The target is a CopY family transcriptional regulator from Eubacteriales: MTHLQKRGAQMGRFSELSDCELTTMKCIWDSAEPVTAHEIIRQLKKNYGLNYKESTVYTFLKKLKDKGFANSYRQGVTFYFPIREEEEYRSLHLNRARDFWFKGSTTEMVRELFRLKPPTPEERDILMEILEHSC

The starting design is a minibinder of 66 residues: MDPEVRQQAINTLLAQMRRETEKFEARLKELQSKPPSKEVEEAIAELTFDYILEQNAYARLIKKML

Structure prediction before any mutation:
Amino acid sequence: MTHLQKRGAQMGRFSELSDCELTTMKCIWDSAEPVTAHEIIRQLKKNYGLNYKESTVYTFLKKLKDKGFANSYRQGVTFYFPIREEEEYRSLHLNRARDFWFKGSTTEMVRELFRLKPPTPEERDILMEILEHSC
Amino acid sequence: MDPEVRQQAINTLLAQMRRETEKFEARLKELQSKPPSKEVEEAIAELTFDYILEQNAYARLIKKML
């Protein structure tokens, strides 16, 4: 991951998130509206089976703010919203995975994805349409 | 959402944006007063990048509330 971290820093100031921080941030990204810590706690339990103490979630939220991924405002209670977009983070990590594990080869990355889970007939048709219209 | 509650949230966000702009400007001025160095240049770049991202996020959020 050192190479991938350095490449991220060269393209912008981009802190890495721990697994716990990333999962917490995912709850913020998946929320259509600014979200409270209690809603985040609920989503962590419901969607990931993670039963963190409230104080632990506040620690993750503080780290997300310190790393510039989220911020908050008060309106009675504190609401959290994203600073960095999920699409940006996802794209960075897809590029890193392709470069690090597949030596920059999109073809080899796709081959591995299909080896792990072969596409359904419907997925194959959609993929063919994507290739015809995006390239 | 109650229109008055929505407007209060927008006003809170606008006030936070203004405070962040003031903090950015003060910190930038401080950094620019230092002798030129690679560390100073990198700090200015990081500060500016973080400021722009944060302002854009506030703007996106306020747009959604309108």

The site centres on the target's strand residues N71, S72, Y73 and F81, bordered by loops carrying R13, A32, P34, Q75, I83, R84 and E85. It offers aromatic and aliphatic surfaces alongside charges and exposed backbone groups. All structures and binding effects described here are computed, and none was measured.

The binder meets the site with two helices. In the first, T12, L13 and Q16 lie against target Y73, with hydrogen bonds running from Q16 to the backbone of target S72 and from the backbone of V5 to target Q75. In the second, E46 meets target R13, D50 and L53 meet target R84, and E54, A57, Y58 and L61 cover target N71, I83, F81 and P34. Binder R60 forms a salt bridge with target E85, and binder K64 hydrogen bonds to the backbone of target A32. Each step mutates the best design so far and is compared with it.

Step 1 makes the mutation L53V in the second helix, and predicted binding is stronger. The leucine rests against target R84, whereas the shorter valine only brushes R84 and its neighbour I83. Meanwhile, binder L13 gains contact with target F81. Since position 53 itself now touches less, the benefit may come from letting the helices settle differently. V53 is carried forward.

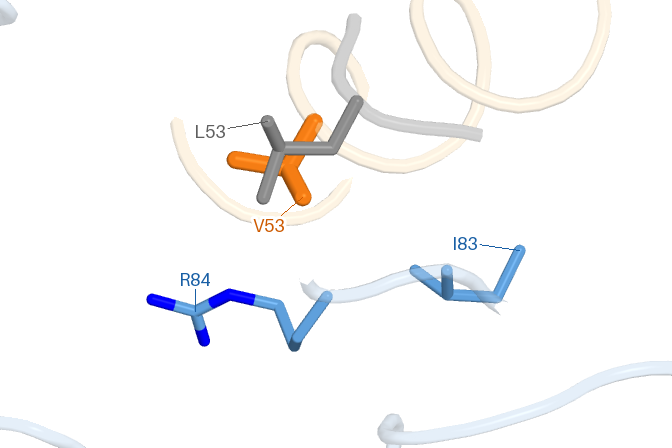
L53V beside target I83 and R84, with the old side chain in gray, the new one in orange and the target's residues in blue. Dashes in these pictures mark polar contacts in a single prediction; some don't hold up in repeat predictions, and the text doesn't count them.

Step 2 adds V5I/A9V/P35E/E46Q, and the design is predicted to bind more tightly. In the first helix, I5 and V9 press their larger side chains against target Q75, replacing hydrogen bonds from the binder's backbone, and V9 keeps the alanine's contact with target Y73. Loop position 35 stays clear of the target, and position 46 remains marginal. Elsewhere, binder Q8 gains a hydrogen bond to target Q75 and E54 settles against target I83, while binder T12 and L13 lose their packing with target Y73 and F81, respectively. Extra nonpolar surface at positions 5 and 9 is a plausible cause, but no mutation is isolated. All four are kept.

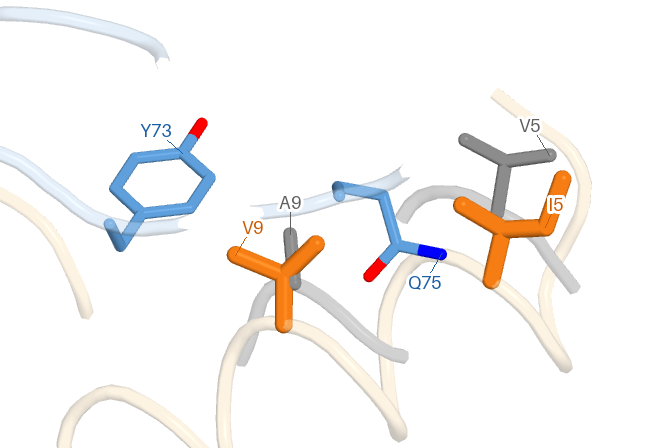
A9V and V5I with target Y73 and Q75.

With A57G in step 3, predicted binding is much weaker. The alanine's methyl group sits against target I83, and the glycine variant cannot be placed reliably on the target. Glycine removes that contact and makes a helix more flexible, either of which could explain the loss. A57 stays.

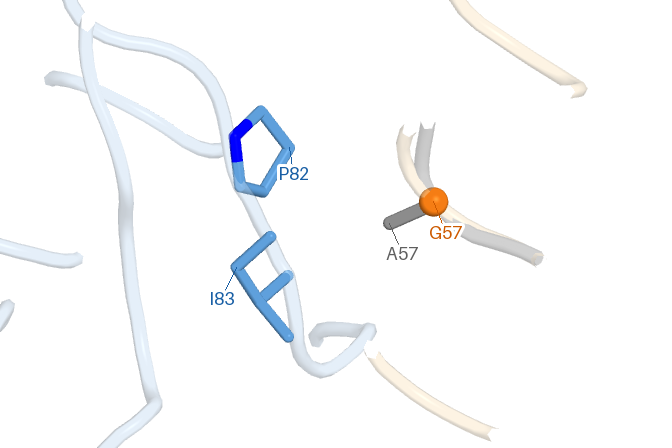
A57G overlaid on the earlier design's pose, near target P82 and I83.

Step 4 tries K38H/Y58W/R60K/L61F, which is predicted to bind far more weakly and is dropped. K38 has no lasting contact, but Y58 hydrogen bonds to target N71 and lies against F81, R60 pairs with target E85, and L61 fits against target P34 and F81. No dependable complex emerges for the variant. Larger rings at 58 and 61 may crowd this surface, and lysine may be a poor substitute for arginine, but the effects cannot be separated.

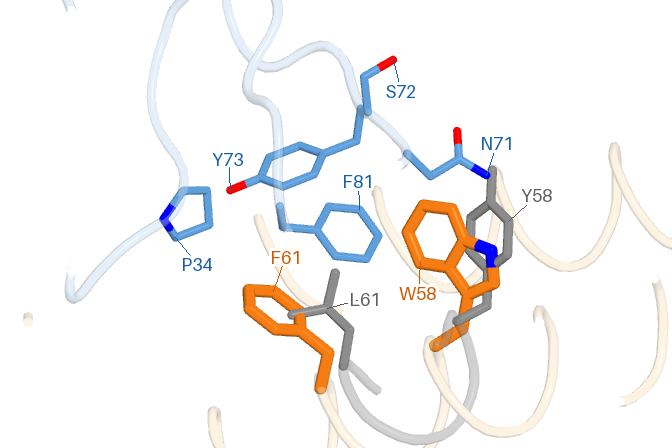
Y58W and L61F among target P34, N71, Y73 and F81.

In step 5, A45S leaves predicted binding about the same. The alanine, on the second helix, makes no steady contact, while the serine forms a hydrogen bond to target R13. An exposed hydrogen bond replaces bonds to water, which may be why this one brings no clear gain. The design keeps A45.

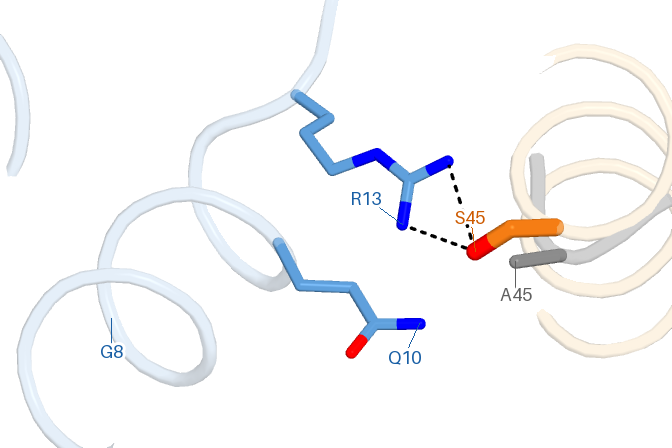
A45S with target G8, Q10 and R13.

Step 6 introduces Q8N/Y58W/R60N/L61F, and predicted binding is far weaker. The variant has no reliable bound arrangement, so only the old contacts offer clues. Asparagine is shorter than both Q8, which reaches target Q75, and R60, which reaches target E85, and it has no charge for a salt bridge. Y58W/L61F again adds bulk beside target F81, but as in step 4 it accompanies a change at 60 and cannot be blamed alone. The set is discarded.

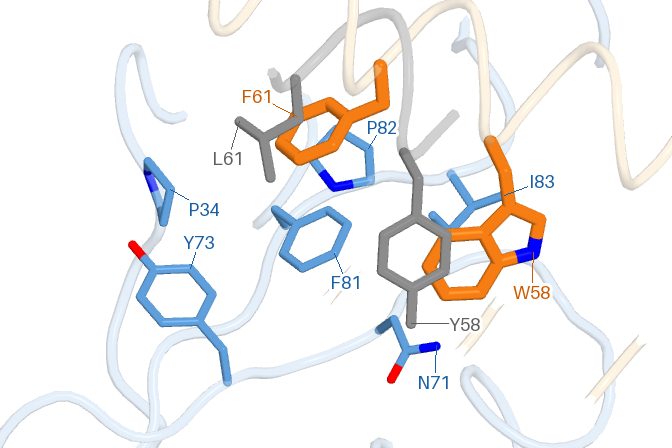
Y58W and L61F in the region of target P34, N71, F81 and I83.

The step 7 variant, I5V/L13F/E41A/E54D, is predicted to bind much more weakly. Binder V5 still meets target Q75, F13 reaches target F81 as well as Y73, and position 41 remains outside the interface. D54, one methylene shorter than glutamate, loses the hydrogen bond to target N71 and only grazes I83. The binder shifts, bringing V53 against target R84 and taking L61 off target P34. Lost reach at 54 is a reasonable suspect, although the bulk of F13 could also move the helices. None of these mutations is kept.

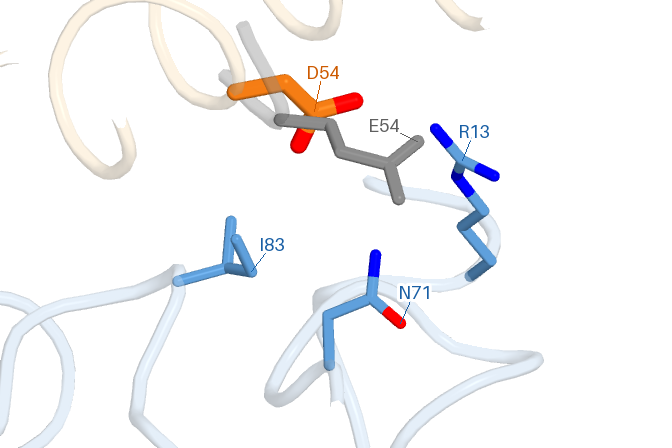
E54D with target R13, N71 and I83.

Step 8 combines V9I/L13T/Q46F/R60L and gives far weaker predicted binding, with no trustworthy placement of the binder. Binder V9 and L13 both lie on target Y73, so that patch is offered one larger side chain and one smaller, more polar one. Position 46, which skims target G12 and R13, receives a bulky ring, and L60 cannot form the salt bridge to target E85. Any of these could contribute, and the variant is set aside.

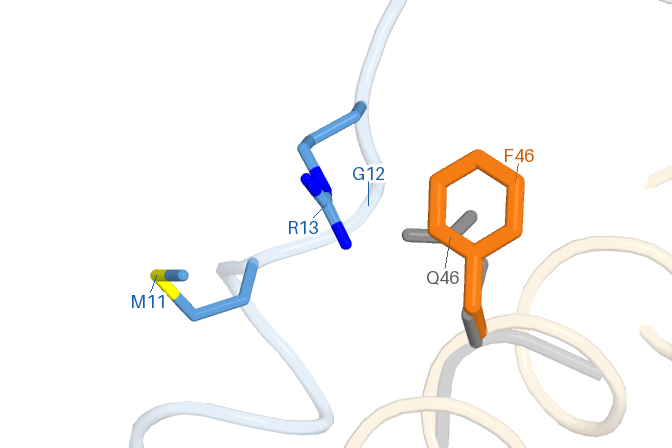
Q46F overlaid on the earlier design's pose, beside target M11, G12 and R13.

Step 9 makes T12Y/Q46K/F49E/V53E, and predicted binding is much weaker. The binder takes up a different pose. Whereas T12 lightly touches target Y73 and R74, Y12 lies against target E33, P34, F81 and P82 and hydrogen bonds to the backbone of S31. Binder positions 46, 49 and 53 all disengage, giving up the contacts of F49 with target A9, G12 and R84 and of V53 with target I83. A charge at 53 probably suits that isoleucine poorly, though this is not tested alone. One well-surrounded residue does not guarantee a better interface, and the set is dropped.

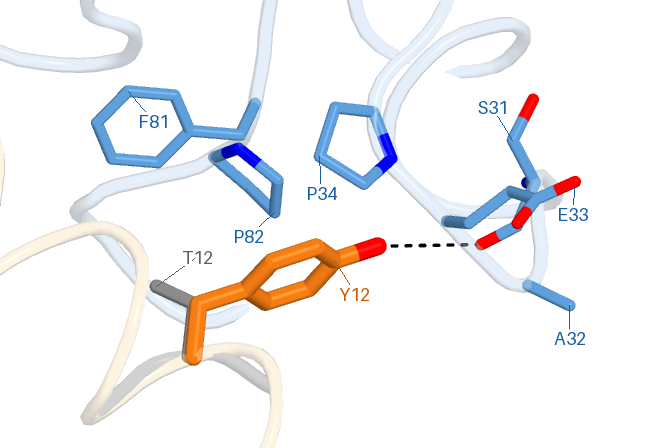
T12Y with the old binder overlaid on the new pose, near target S31, E33, P34, F81 and P82.

Y58D, in step 10, weakens predicted binding greatly and leaves the bound arrangement uncertain. The tyrosine both hydrogen bonds to target N71 and covers target F81. Aspartate is probably too short to do the same, and it brings a charge next to a nonpolar ring. Y58 is retained.

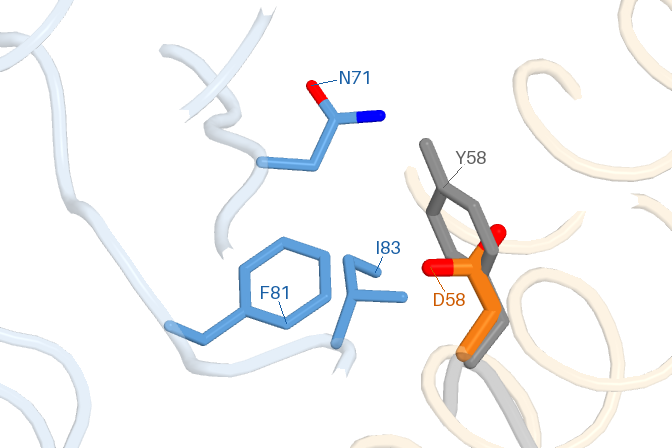
Y58D overlaid on the earlier design's pose, with target N71, F81 and I83.

Step 11 tests T12M/Q16I/A45E/R60H, and the design is predicted to bind far more weakly. Its new contacts cannot be assigned reliably. Binder T12 and A45 have little or no contact beforehand, but Q16 hydrogen bonds to the backbone of target S72, which an isoleucine side chain cannot do. Histidine at 60 is short and mostly neutral, making it an unlikely partner for target E85. The loss may reflect both polar links, and the variant is not kept.

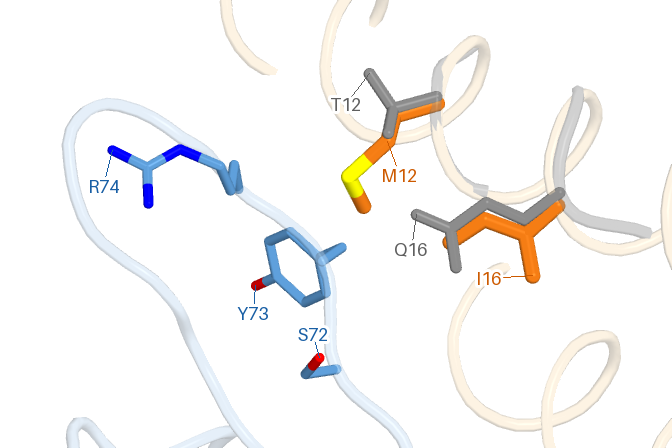
T12M and Q16I overlaid on the earlier design's pose, beside target S72, Y73 and R74.

Step 12 makes R60M alone, and predicted binding is much weaker. Arginine lies along target E85 and pairs with its carboxylate, whereas methionine, long but uncharged, finds no lasting contact. This suggests that the charged end of the arginine matters. Losing R60 may therefore also contribute to the outcomes of steps 4, 6, 8 and 11, which leaves the other mutations in those sets hard to judge. R60 stays.

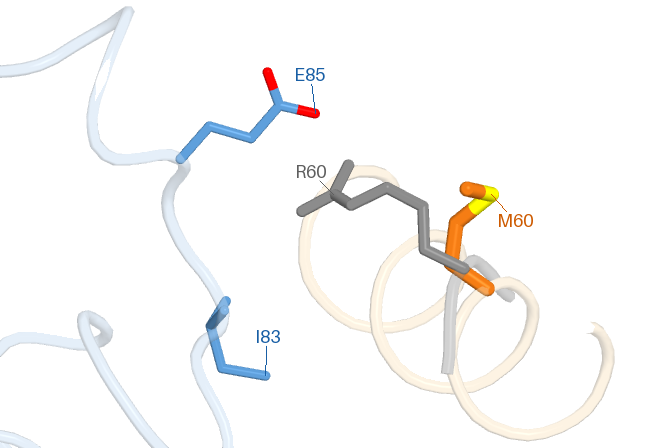
R60M with target I83 and E85.

In step 13, T12V gives weaker predicted binding. Valine swaps the threonine's hydroxyl for a methyl group, and both side chains only skim target Y73 and R74. Binder F49 even gains a contact with target M11, so the contacts do not explain the result. T12 is kept.

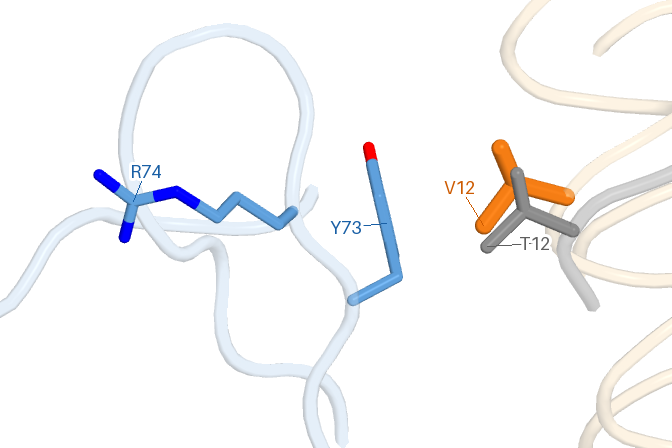
T12V beside target Y73 and R74.

Step 14 introduces F49R, and predicted binding is essentially unchanged. The phenylalanine rests against target A9, G12 and R84, while the arginine makes no steady contact. However, target R84 gains a salt bridge with binder D50 and contact with binder V53, which may make up for the missing ring. With no clear advantage to the change, F49 remains.

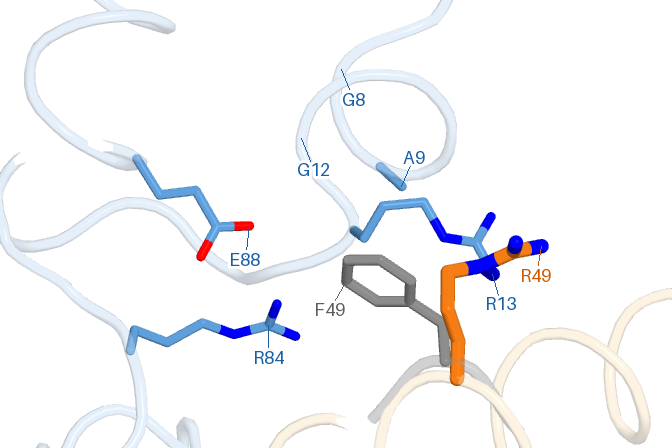
F49R among target A9, G12, R13, R84 and E88.

Step 15 applies V53L, restoring the starting residue, and the design is predicted to bind more weakly. In the best design so far, V53 sits against target I83, while the leucine lies against R84 instead. The result agrees with step 1 and suggests that the compact valine fits this part of the target loop better. V53 is retained.

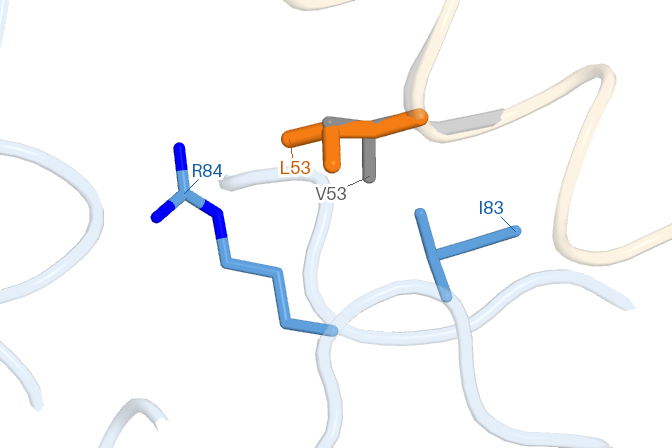
V53L with the old binder overlaid on the new pose, beside target I83 and R84.

For V9I/L13S/Q16E/L61V in step 16, predicted binding is weaker, and the binder sits differently. Position 9 moves from target Y73 and Q75 to P34 and F81, the surface that binder L61 previously covers, while V61 moves to target I83. Binder S13 leaves target Y73 and just reaches F81, and binder E16 loses the hydrogen bond to target S72 and only brushes N71. Shrinking both leucines may loosen the packing that holds the helices in register, though neither change is isolated. The set is discarded.

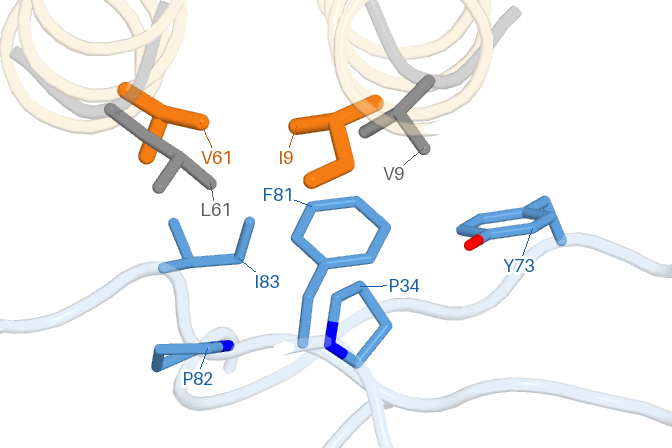
L61V and V9I with the old binder overlaid on the new pose, near target P34, Y73, F81 and I83.

Step 17 makes K38E/V40T/Q46K/A57E, and predicted binding is far weaker, with no well-defined complex. Binder K38 and V40 make no steady contact, and Q46 is peripheral. A57, however, directly faces target I83, where a long, charged glutamate would probably fit badly. That is a likely explanation, although the other mutations could affect the binder's fold or charge balance. None is carried forward.

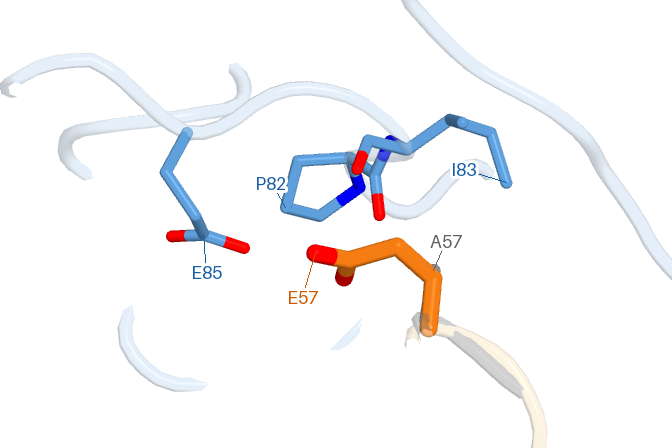
A57E overlaid on the earlier design's pose, with target P82, I83 and E85.

The best design overall is the one from step 2, which carries V5I/A9V/P35E/E46Q/L53V. It is predicted to bind much more tightly than the starting design, and its interface is modelled with confidence.

Its sequence is: MDPEIRQQVINTLLAQMRRETEKFEARLKELQSKEPSKEVEEAIAQLTFDYIVEQNAYARLIKKML

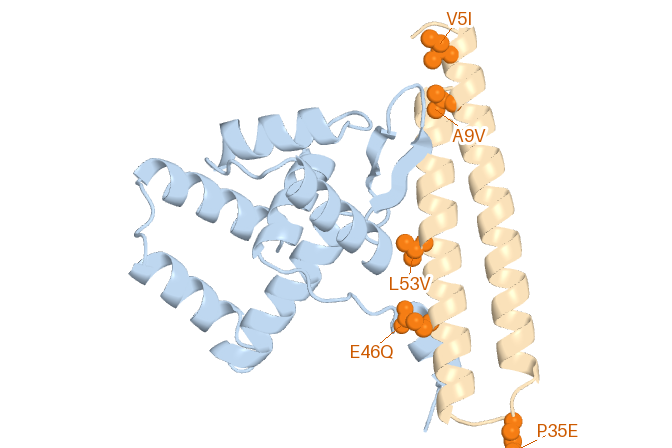
The whole final complex, with the target in pale blue, the binder in pale orange and the side chains that differ from the start as orange spheres.

Against this target, the predictions favor a second helix that fits closely over target F81 and I83, with polar links on either side. The firmest evidence comes from single mutations, which support a compact valine at 53 and an alanine at 57 against target I83, a tyrosine at 58 spanning target N71 and F81, and an arginine at 60 paired with target E85. Combined mutations suggest, less certainly, keeping the reach of E54 toward target N71 and the aliphatic L61 over target P34 and F81. The hydrogen bond from binder K64 to target A32 is present but untested.

On the first helix, the predictions favor nonpolar I5, V9 and L13 along target Y73 and Q75, with binder Q8 and Q16 supplying hydrogen bonds, although none is tested alone. Binder positions 45 and 49 each tolerate the one substitution tried there singly. The changes to avoid are glycine at 57, aspartate at 58 and loss of the arginine at 60, and to a lesser degree leucine at 53 and valine at 12. Acidic side chains at 53 or 57, facing target I83, also appear only in designs predicted to bind far more weakly.